# A helical minibinder for Arabidopsis replication protein A 14 kDa subunit A

Target, replication protein A 14 kDa subunit A of Arabidopsis thaliana: MDTSSPSAFVNGALLRRFIGQKVRTVIQVTGSEIGSVVGKSTDDLQIVVRGSSPPSPLTTYLEVIGIAESDNAIRAETWTNFGNTFDTQNYNELCKLANGEFKHLFI

Starting binder, 75 residues: MEEEKEKELKELEELEEETKEEFRRFKRKFERSLEENKGNKEKQEEYMEVFSLYKSFTNYQLRQIAKQIKEIERQ

A model of the two together, with the target as the first chain:
């Protein structure tokens, strides 16, 4: 059993709890620079995602799996375009459940 | 390059399989939790809500991964 594979479900408010750990999140892309993508978390906090080779072109919503570097930064390992619409409220609820009373189901 | 494309596809295919396995692991734990709370309607409804949200997200994620794999394969 590889228990080190799962990435934690996070939004912007939760990211600081997982610094140094593998996380997954969804951002609404607001900008793209060489070596980074800047976006807004599903709970409206700025996230900078660093790494090479994001999808081209980017869709509005982007799933990122990577290592949390700080309370607002992730080093990407995998990028997935999530299209131009996404249910951010349901995602925030999923993050709450996965990191609260029901976390034993996700570990 | 073709090597970079093959690496990207491999990473996405691995993510696809990891995502499926994560959901199967979750489902086993979810089923156990329902059994442990047999007769507690309120608690079972809470677990069903968690299952519904995660299943919906997992299905959406798998669809997006599959689309991205197909897009890369067509390049």
């Amino acid at each position: 059993m590889d228990t080190s594979s799962p990435s934690a479900f996070v939004n912007g408010a939760l990211l600081r709890r997982f610094i140094g750990q593998k996380v997954r999140t969804v951002i609404q892309v607001t900008g793209s620079e060489i070596g980074s993508v800047v976006g807004k978390s599903t709970d409206d906090l700025q996230i900078v995602v660093r790494g090479s080779s994001p999808p081209s072109p980017l869709t509005t919503y982007l799933e990122v799996i990577g290592i949390a570097e700080s309370d607002n930064a992730i080093r990407a390992e995998t990028w997935t375009n999530f299209g131009n619409t996404f249910d951010t409220q349901n995602y925030n609820e999923l993050c709450k459940l996965a990191n609260g009373e029901f976390k034993h189901l996700f570990i | 390059m073709e090597e970079e494309k093959e690496k990207e596809l491999k990473e996405l295919e691995e993510l696809e399989e990891e995502t499926k396995e994560e959901f199967r692991r979750f489902k086993r734990k979810f089923e156990r939790s329902l059994e442990e709370n047999k007769g507690n309607k309120e608690k079972q409804e809470e677990y069903m809500e968690v299952f519904s949200l995660y299943k919906s997200f997992t299905n959406y994620q798998l669809r997006q991964i599959a689309k991205q794999i197909k897009e890369i394969e067509r390049q």

The site is a hydrophobic surface running from target Phe82 and Phe86, past Phe9, Tyr91, Leu94 and Leu97, to Phe102, Leu105 and Phe106. Target Arg24, Glu63, Glu93 and Glu101 add charges. The binder's second helix covers most of this surface, while its first reaches target Arg24, Ile65 and the C-terminus.

Every structure, gain, loss and neutral result here is a computational estimate, not a measurement. Each design modifies the current lead, initially the starting binder, and its substitutions are kept only if it becomes the new lead.

## The hydrophobic surface and its two ends

With K43W and Y60R, the modelled interface deteriorates. Binder Trp43 loses the lysine's salt bridge to target Glu101. Binder Arg60 keeps the tyrosine's hydrogen bonds to the backbone of target Phe82 and Thr85, but no longer lies against Phe86. Either loss could be responsible.

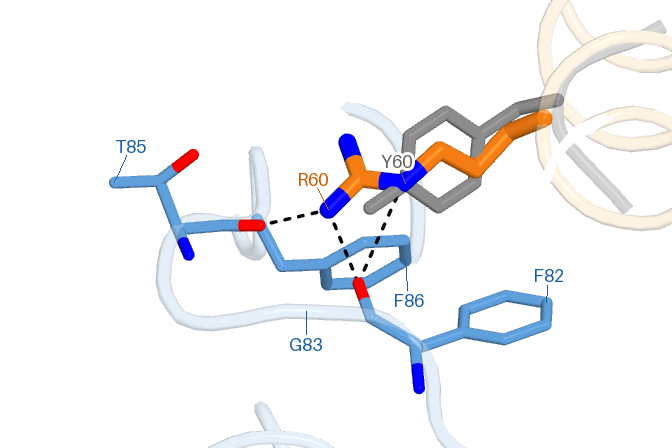
Y60R beside target Phe82, Thr85 and Phe86, with the old side chain gray, the new one orange and target residues blue. Each close-up shows one of several predicted models, with close polar atoms joined by dashes; only those that persist from model to model count as bonds in the text.

V50A, Y54F and Q68S are predicted to be tolerated. Binder Ala50 reaches target Phe102 but no longer Leu97 or Phe106, and binder Ser68 gives up hydrogen bonds to the target backbone. Binder Phe54 still meets target Phe9, Leu94 and Phe106, suggesting that the tyrosine hydroxyl is dispensable.

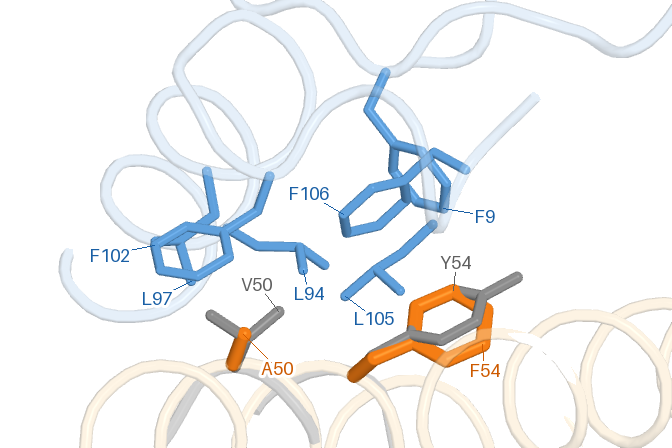
Y54F and V50A among target Phe9, Leu94, Leu97, Phe102 and Phe106.

The predicted effect of K29I, L53Q and Y60M is negative. Binder Ile29 loses the hydrogen bond to the backbone of target Ile107, as binder Met60 does those to target Phe82 and Thr85. Binder Gln53 only grazes target Asn90 and Glu93, where leucine rested. The missing bonds are a plausible cause.

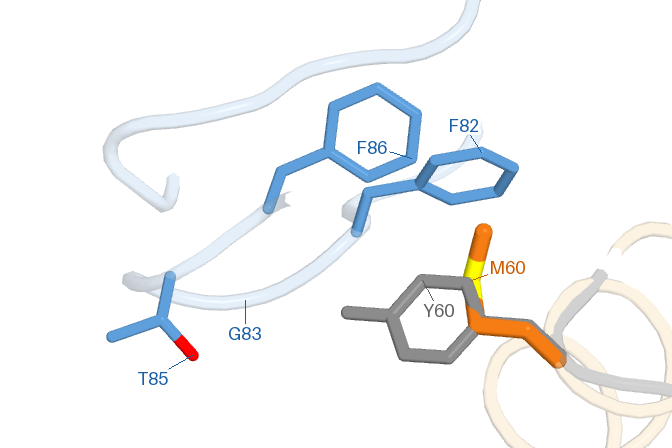
Y60M beside target Phe82, Thr85 and Phe86.

F26Q, V50W and Q61L are predicted to be severely damaging. The binder shifts to another pose, with its Gln26 leaving target Leu105 and Phe106 for Ala98, and its Trp50 also losing Phe106. Binder Leu61 cannot make the glutamine's hydrogen bonds to target Arg24 and Glu63. Any of the three could drive the shift.

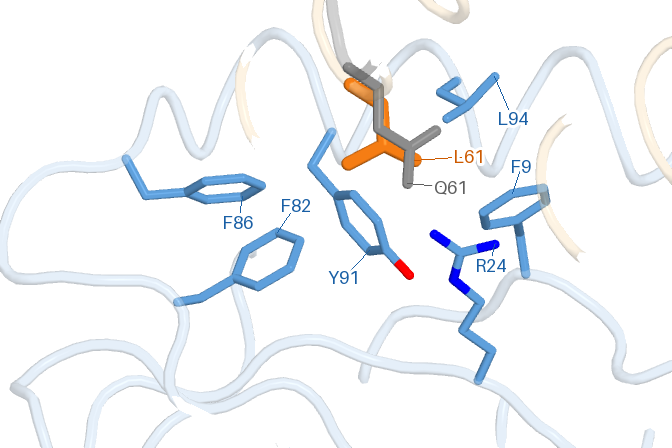
Q61L near target Phe9, Arg24, Phe82 and Phe86, with the old binder superimposed on the new pose.

E49R, L53Q and Q68S leave the score about level. Binder Arg49 removes a negative charge near target Glu93 without pairing with it, binder Gln53 hydrogen-bonds to target Asn90, and the serine again drops the backbone bonds. Binder Lys43 also loses its salt bridge, so gains and losses may cancel.

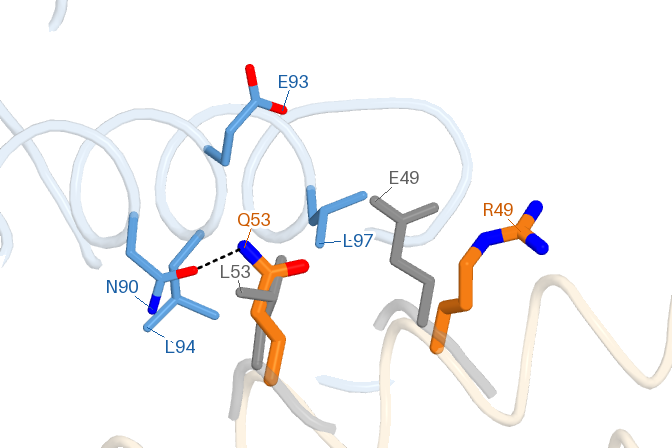
L53Q and E49R beside target Asn90, Glu93, Leu94 and Leu97.

A design with L12W and V50M is far inferior by the score. Binder Trp12 settles against target Thr78, and binder Met50 adds target Leu105 to the valine's partners. Although binder Tyr60 loses target Phe86, the contacts do not readily explain so large a decline.

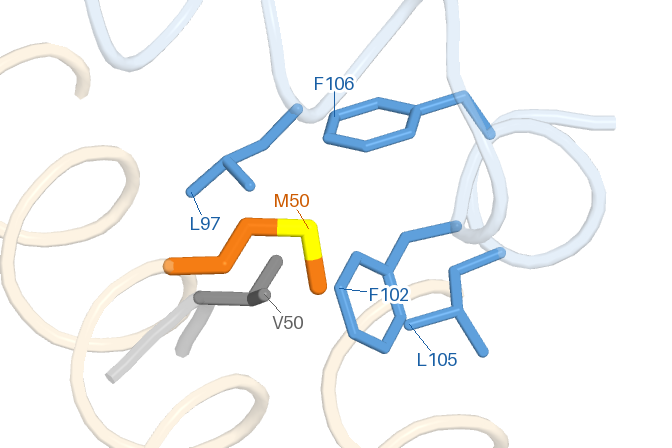
V50M among target Leu97, Phe102, Leu105 and Phe106.

The modelled interface deteriorates with R25F, Y54V and Q64K. Binder Phe25 gains target Asp2, and binder Lys64 stays on target Phe82. Binder Val54 retains target Phe106 but loses Phe9 and Leu94, so valine may be too short to span this patch.

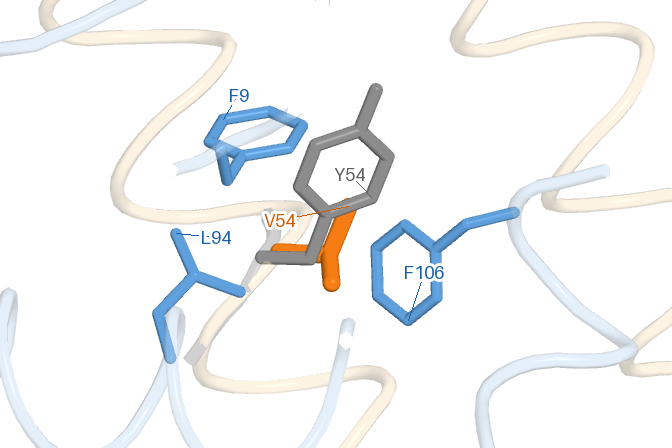
Y54V facing target Phe9, Leu94 and Phe106.

## The polar borders

E49L and Q61H are neutral in the prediction. Binder Leu49 removes the like charge near target Glu93 but finds no stable partner. Binder His61 preserves the hydrogen bond to target Glu63 and contact with Phe82, which may suffice without the bond to target Arg24.

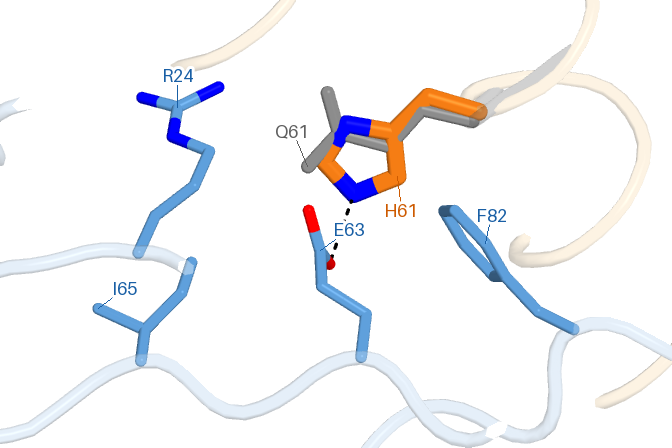
Q61H beside target Arg24, Glu63 and Phe82.

For K29R and K43Y, the predicted effect is negative. Binder Arg29 maintains the lysine's contacts with target Leu105 and Ile107, whereas binder Tyr43 cannot form the salt bridge to target Glu101. Both designs lacking binder Lys43 decline, which suggests a role for its charge, though neither isolates it.

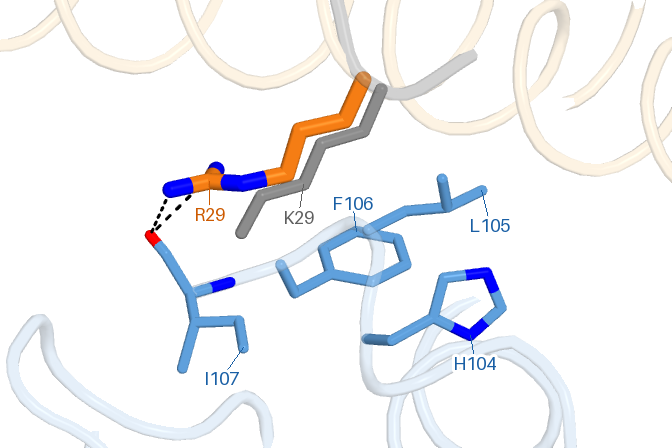
K29R beside target Leu105 and Ile107.

## The central helix and Phe82

F30W and F57V give a design slightly superior by the score, which becomes the current lead. Binder Trp30, like the phenylalanine, only brushes target Leu105. Binder Val57 keeps target Tyr91 and Leu94 while giving up Phe9, Phe82 and Phe86. Binder Thr19 gains a hydrogen bond to target Arg24, but the contacts offer no clear reason to prefer either substitution.

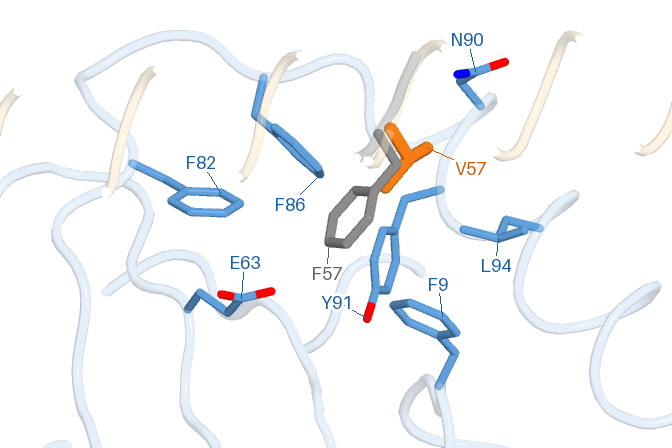
F57V among target Phe9, Phe82, Phe86, Tyr91 and Leu94.

Adding T19V, L53V and Q61Y is predicted to be damaging. Binder Val19 lacks the hydroxyl that bonded to target Arg24, and binder Val53 shifts its packing from target Asn90 toward Leu94 and Leu97. Binder Tyr61 still bonds to target Glu63 and adds Thr80, but its bulk may disturb neighbouring contacts.

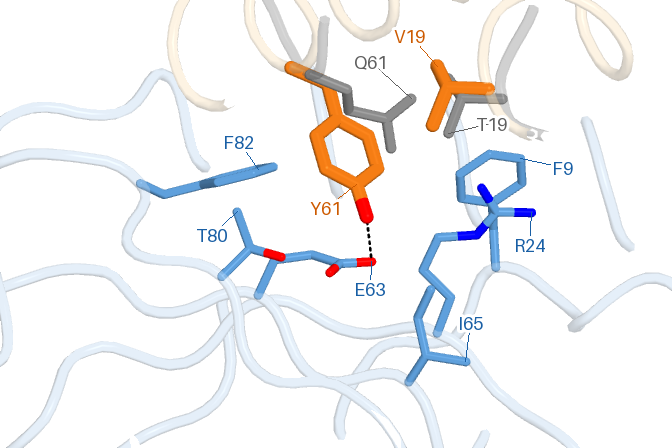
Q61Y and T19V near target Arg24, Glu63, Thr80 and Phe82.

With L53Q, Q61V and Q64S, the modelled interface deteriorates sharply. Binder Gln53 and Ser64 gain bonds to the target backbone, but binder Val61 cannot bond to target Glu63. Both designs with an aliphatic residue at binder position 61 fare very poorly, suggesting that this carboxylate needs a polar partner.

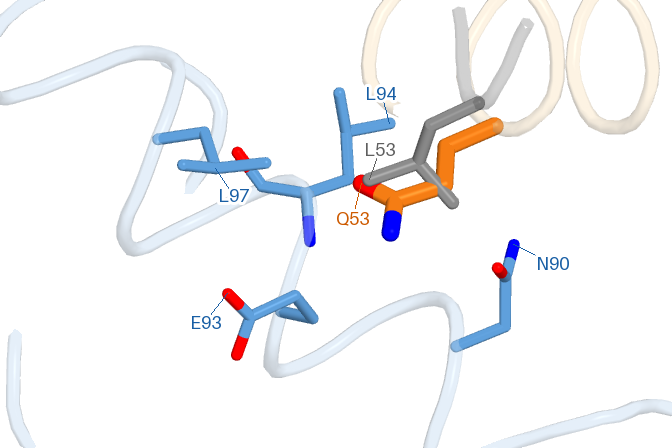
L53Q beside target Asn90, Glu93 and Leu94.

L53V and Y60H are predicted to be advantageous, and both enter the current lead. Where leucine met target Asn90 and Glu93, binder Val53 contacts target Glu93, Leu94 and Leu97, a plausibly better hydrophobic fit, and its backbone bonds to Asn90. Binder His60 holds a ring against target Phe82 and Phe86, keeping the bond to the Phe82 backbone but not that to Thr85.

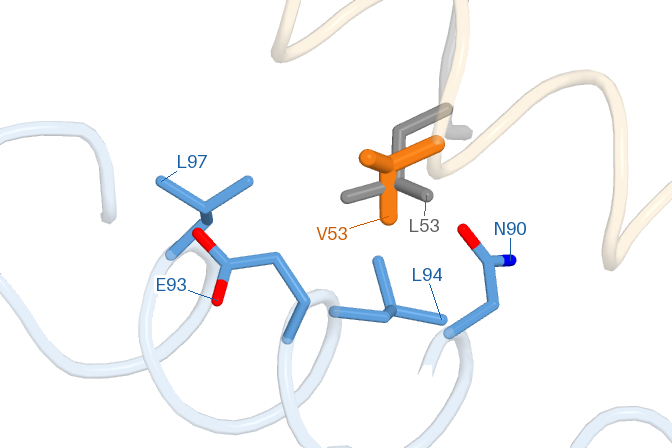
L53V beside target Asn90, Glu93, Leu94 and Leu97.

## The flanks and the Phe9 patch

Y47M and Q68S make little difference to the score. Binder Met47 keeps target Phe102 but loses Leu105. Binder Gln68 only skims target Thr80 and Asn81 in the current lead, so shortening it probably costs little.

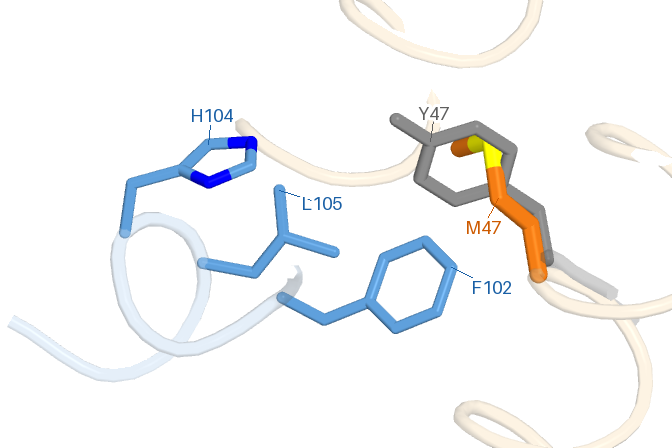
Y47M near target Phe102, His104 and Leu105.

Y54F and the reversion H60Y are predicted to be tolerated. Binder Phe54 preserves the tyrosine's packing, and binder Tyr60 regains the bond to the backbone of target Thr85. Either ring seems to serve at position 60, hinting that the preceding gain owes more to binder Val53.

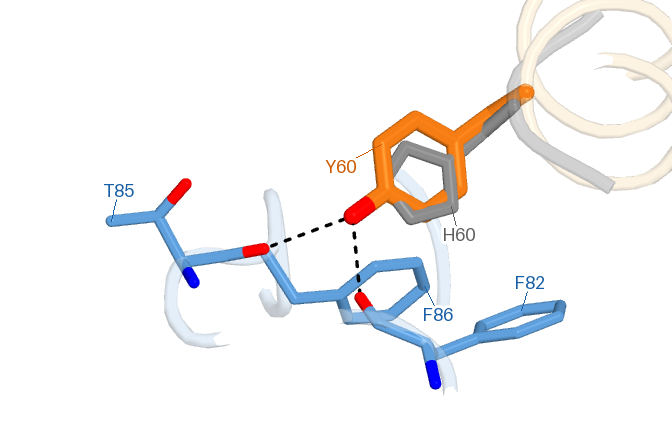
H60Y beside target Phe82, Thr85 and Phe86.

The predicted effect of E18D, E49H and E71F is slightly positive, making this design the current lead. Binder positions 18 and 71 have no lasting target contact before or after. Binder His49 replaces a likely repulsion from target Glu93 with a hydrogen bond and packing, a reasonable though unisolated source of the gain.

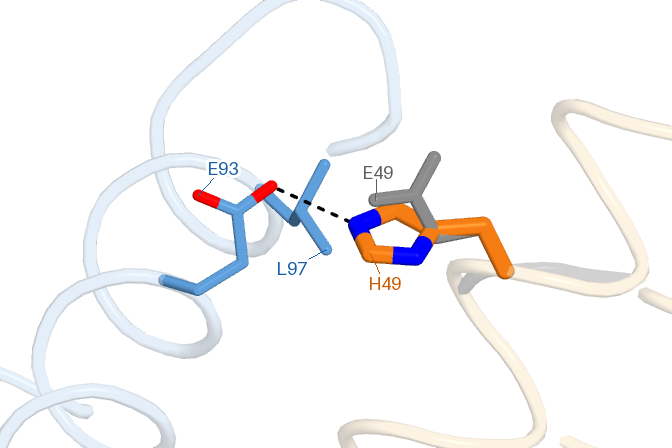
E49H beside target Glu93 and Leu97.

The score hardly moves with L15N and Y54F. Binder Asn15 bonds to target Thr80, which leucine only grazed, and binder Phe54 packs as tyrosine did. Lost hydrogen bonds to target Arg24 and Glu63 may offset the new one.

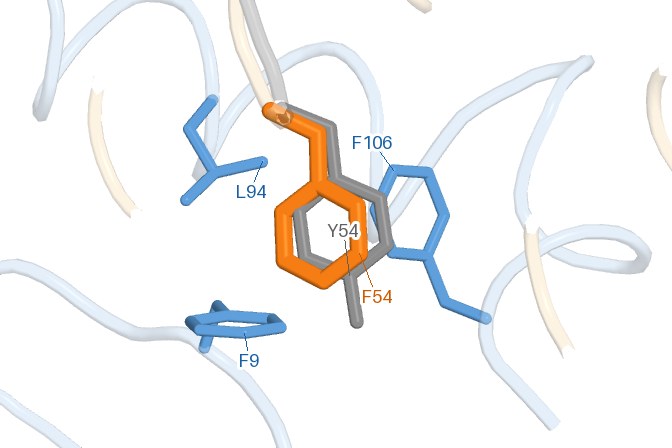
Y54F facing target Phe9, Leu94 and Phe106.

Together, H49R, Y54L and V57W have a neutral predicted effect. Binder Arg49 loses the bond to target Glu93, while binder Leu54 keeps the tyrosine's partners. Binder Trp57 extends to target Phe9, Arg24, Phe82 and Phe86, so a large ring appears to fit and may compensate.

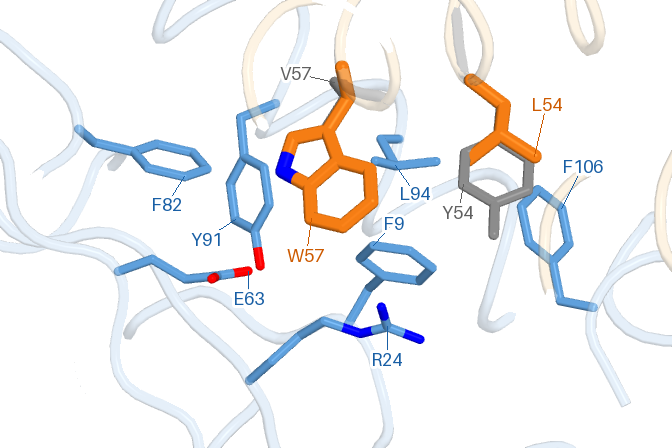
V57W and Y54L among target Phe9, Arg24, Phe82, Tyr91, Leu94 and Phe106.

T19V and Y54F are predicted to be tolerated. Binder Phe54 again retains its packing, and binder Val19 loses the hydrogen bond to target Arg24, which therefore seems to contribute little.

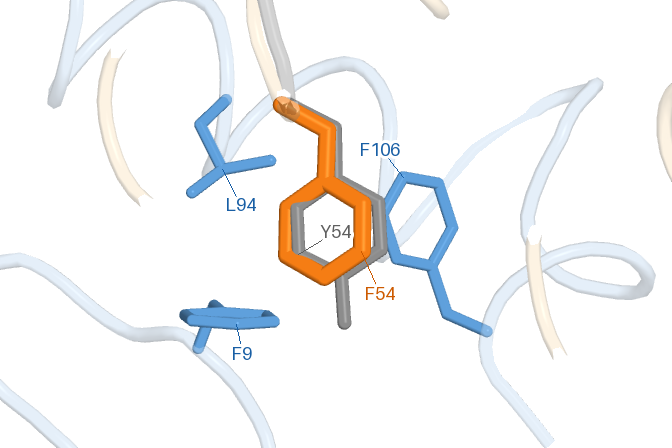
Y54F beside target Phe9, Leu94 and Phe106.

## The whole interface

The best design carries E18D, F30W, E49H, L53V, F57V, Y60H and E71F. It is far superior to the start by the score, and its interface is predicted with confidence.

Final binder: MEEEKEKELKELEELEEDTKEEFRRFKRKWERSLEENKGNKEKQEEYMHVFSVYKSVTNHQLRQIAKQIKFIERQ

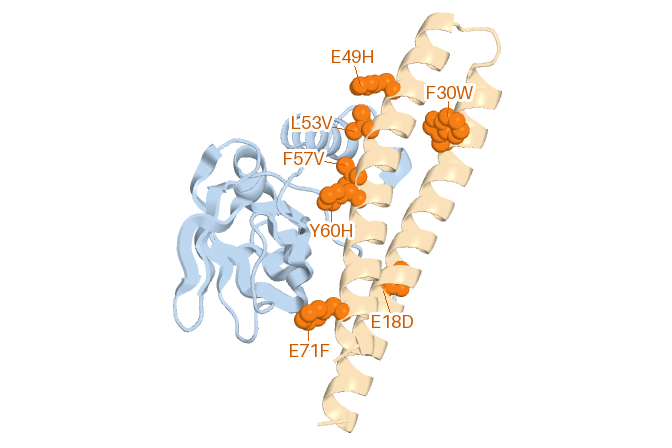
The final complex, with the target pale blue, the binder pale orange and side chains that differ from the start as orange spheres.

The predictions favor a hydrophobic binder face, formed here by Phe26, Val50, Val53, Tyr54 and Val57. Because substitutions come in groups, individual preferences remain inferences. Binder position 53 suits valine, position 54 accepts tyrosine, phenylalanine or leucine, and position 57 takes valine or a large ring.

Around that face, they favor a hydrogen-bond donor such as glutamine or histidine at binder position 61 for target Glu63, and a hydrogen-bonding ring at binder position 60 for target Phe82 and Phe86. Binder Lys43 suits target Glu101, and binder His49 may help slightly opposite target Glu93.

The binder changes to avoid, seen only in designs predicted to be inferior, include aliphatic residues or tyrosine at 61, bulky residues at 50, glutamine at 26, valine at 54, aromatics at 43 and loss of the ring at 60.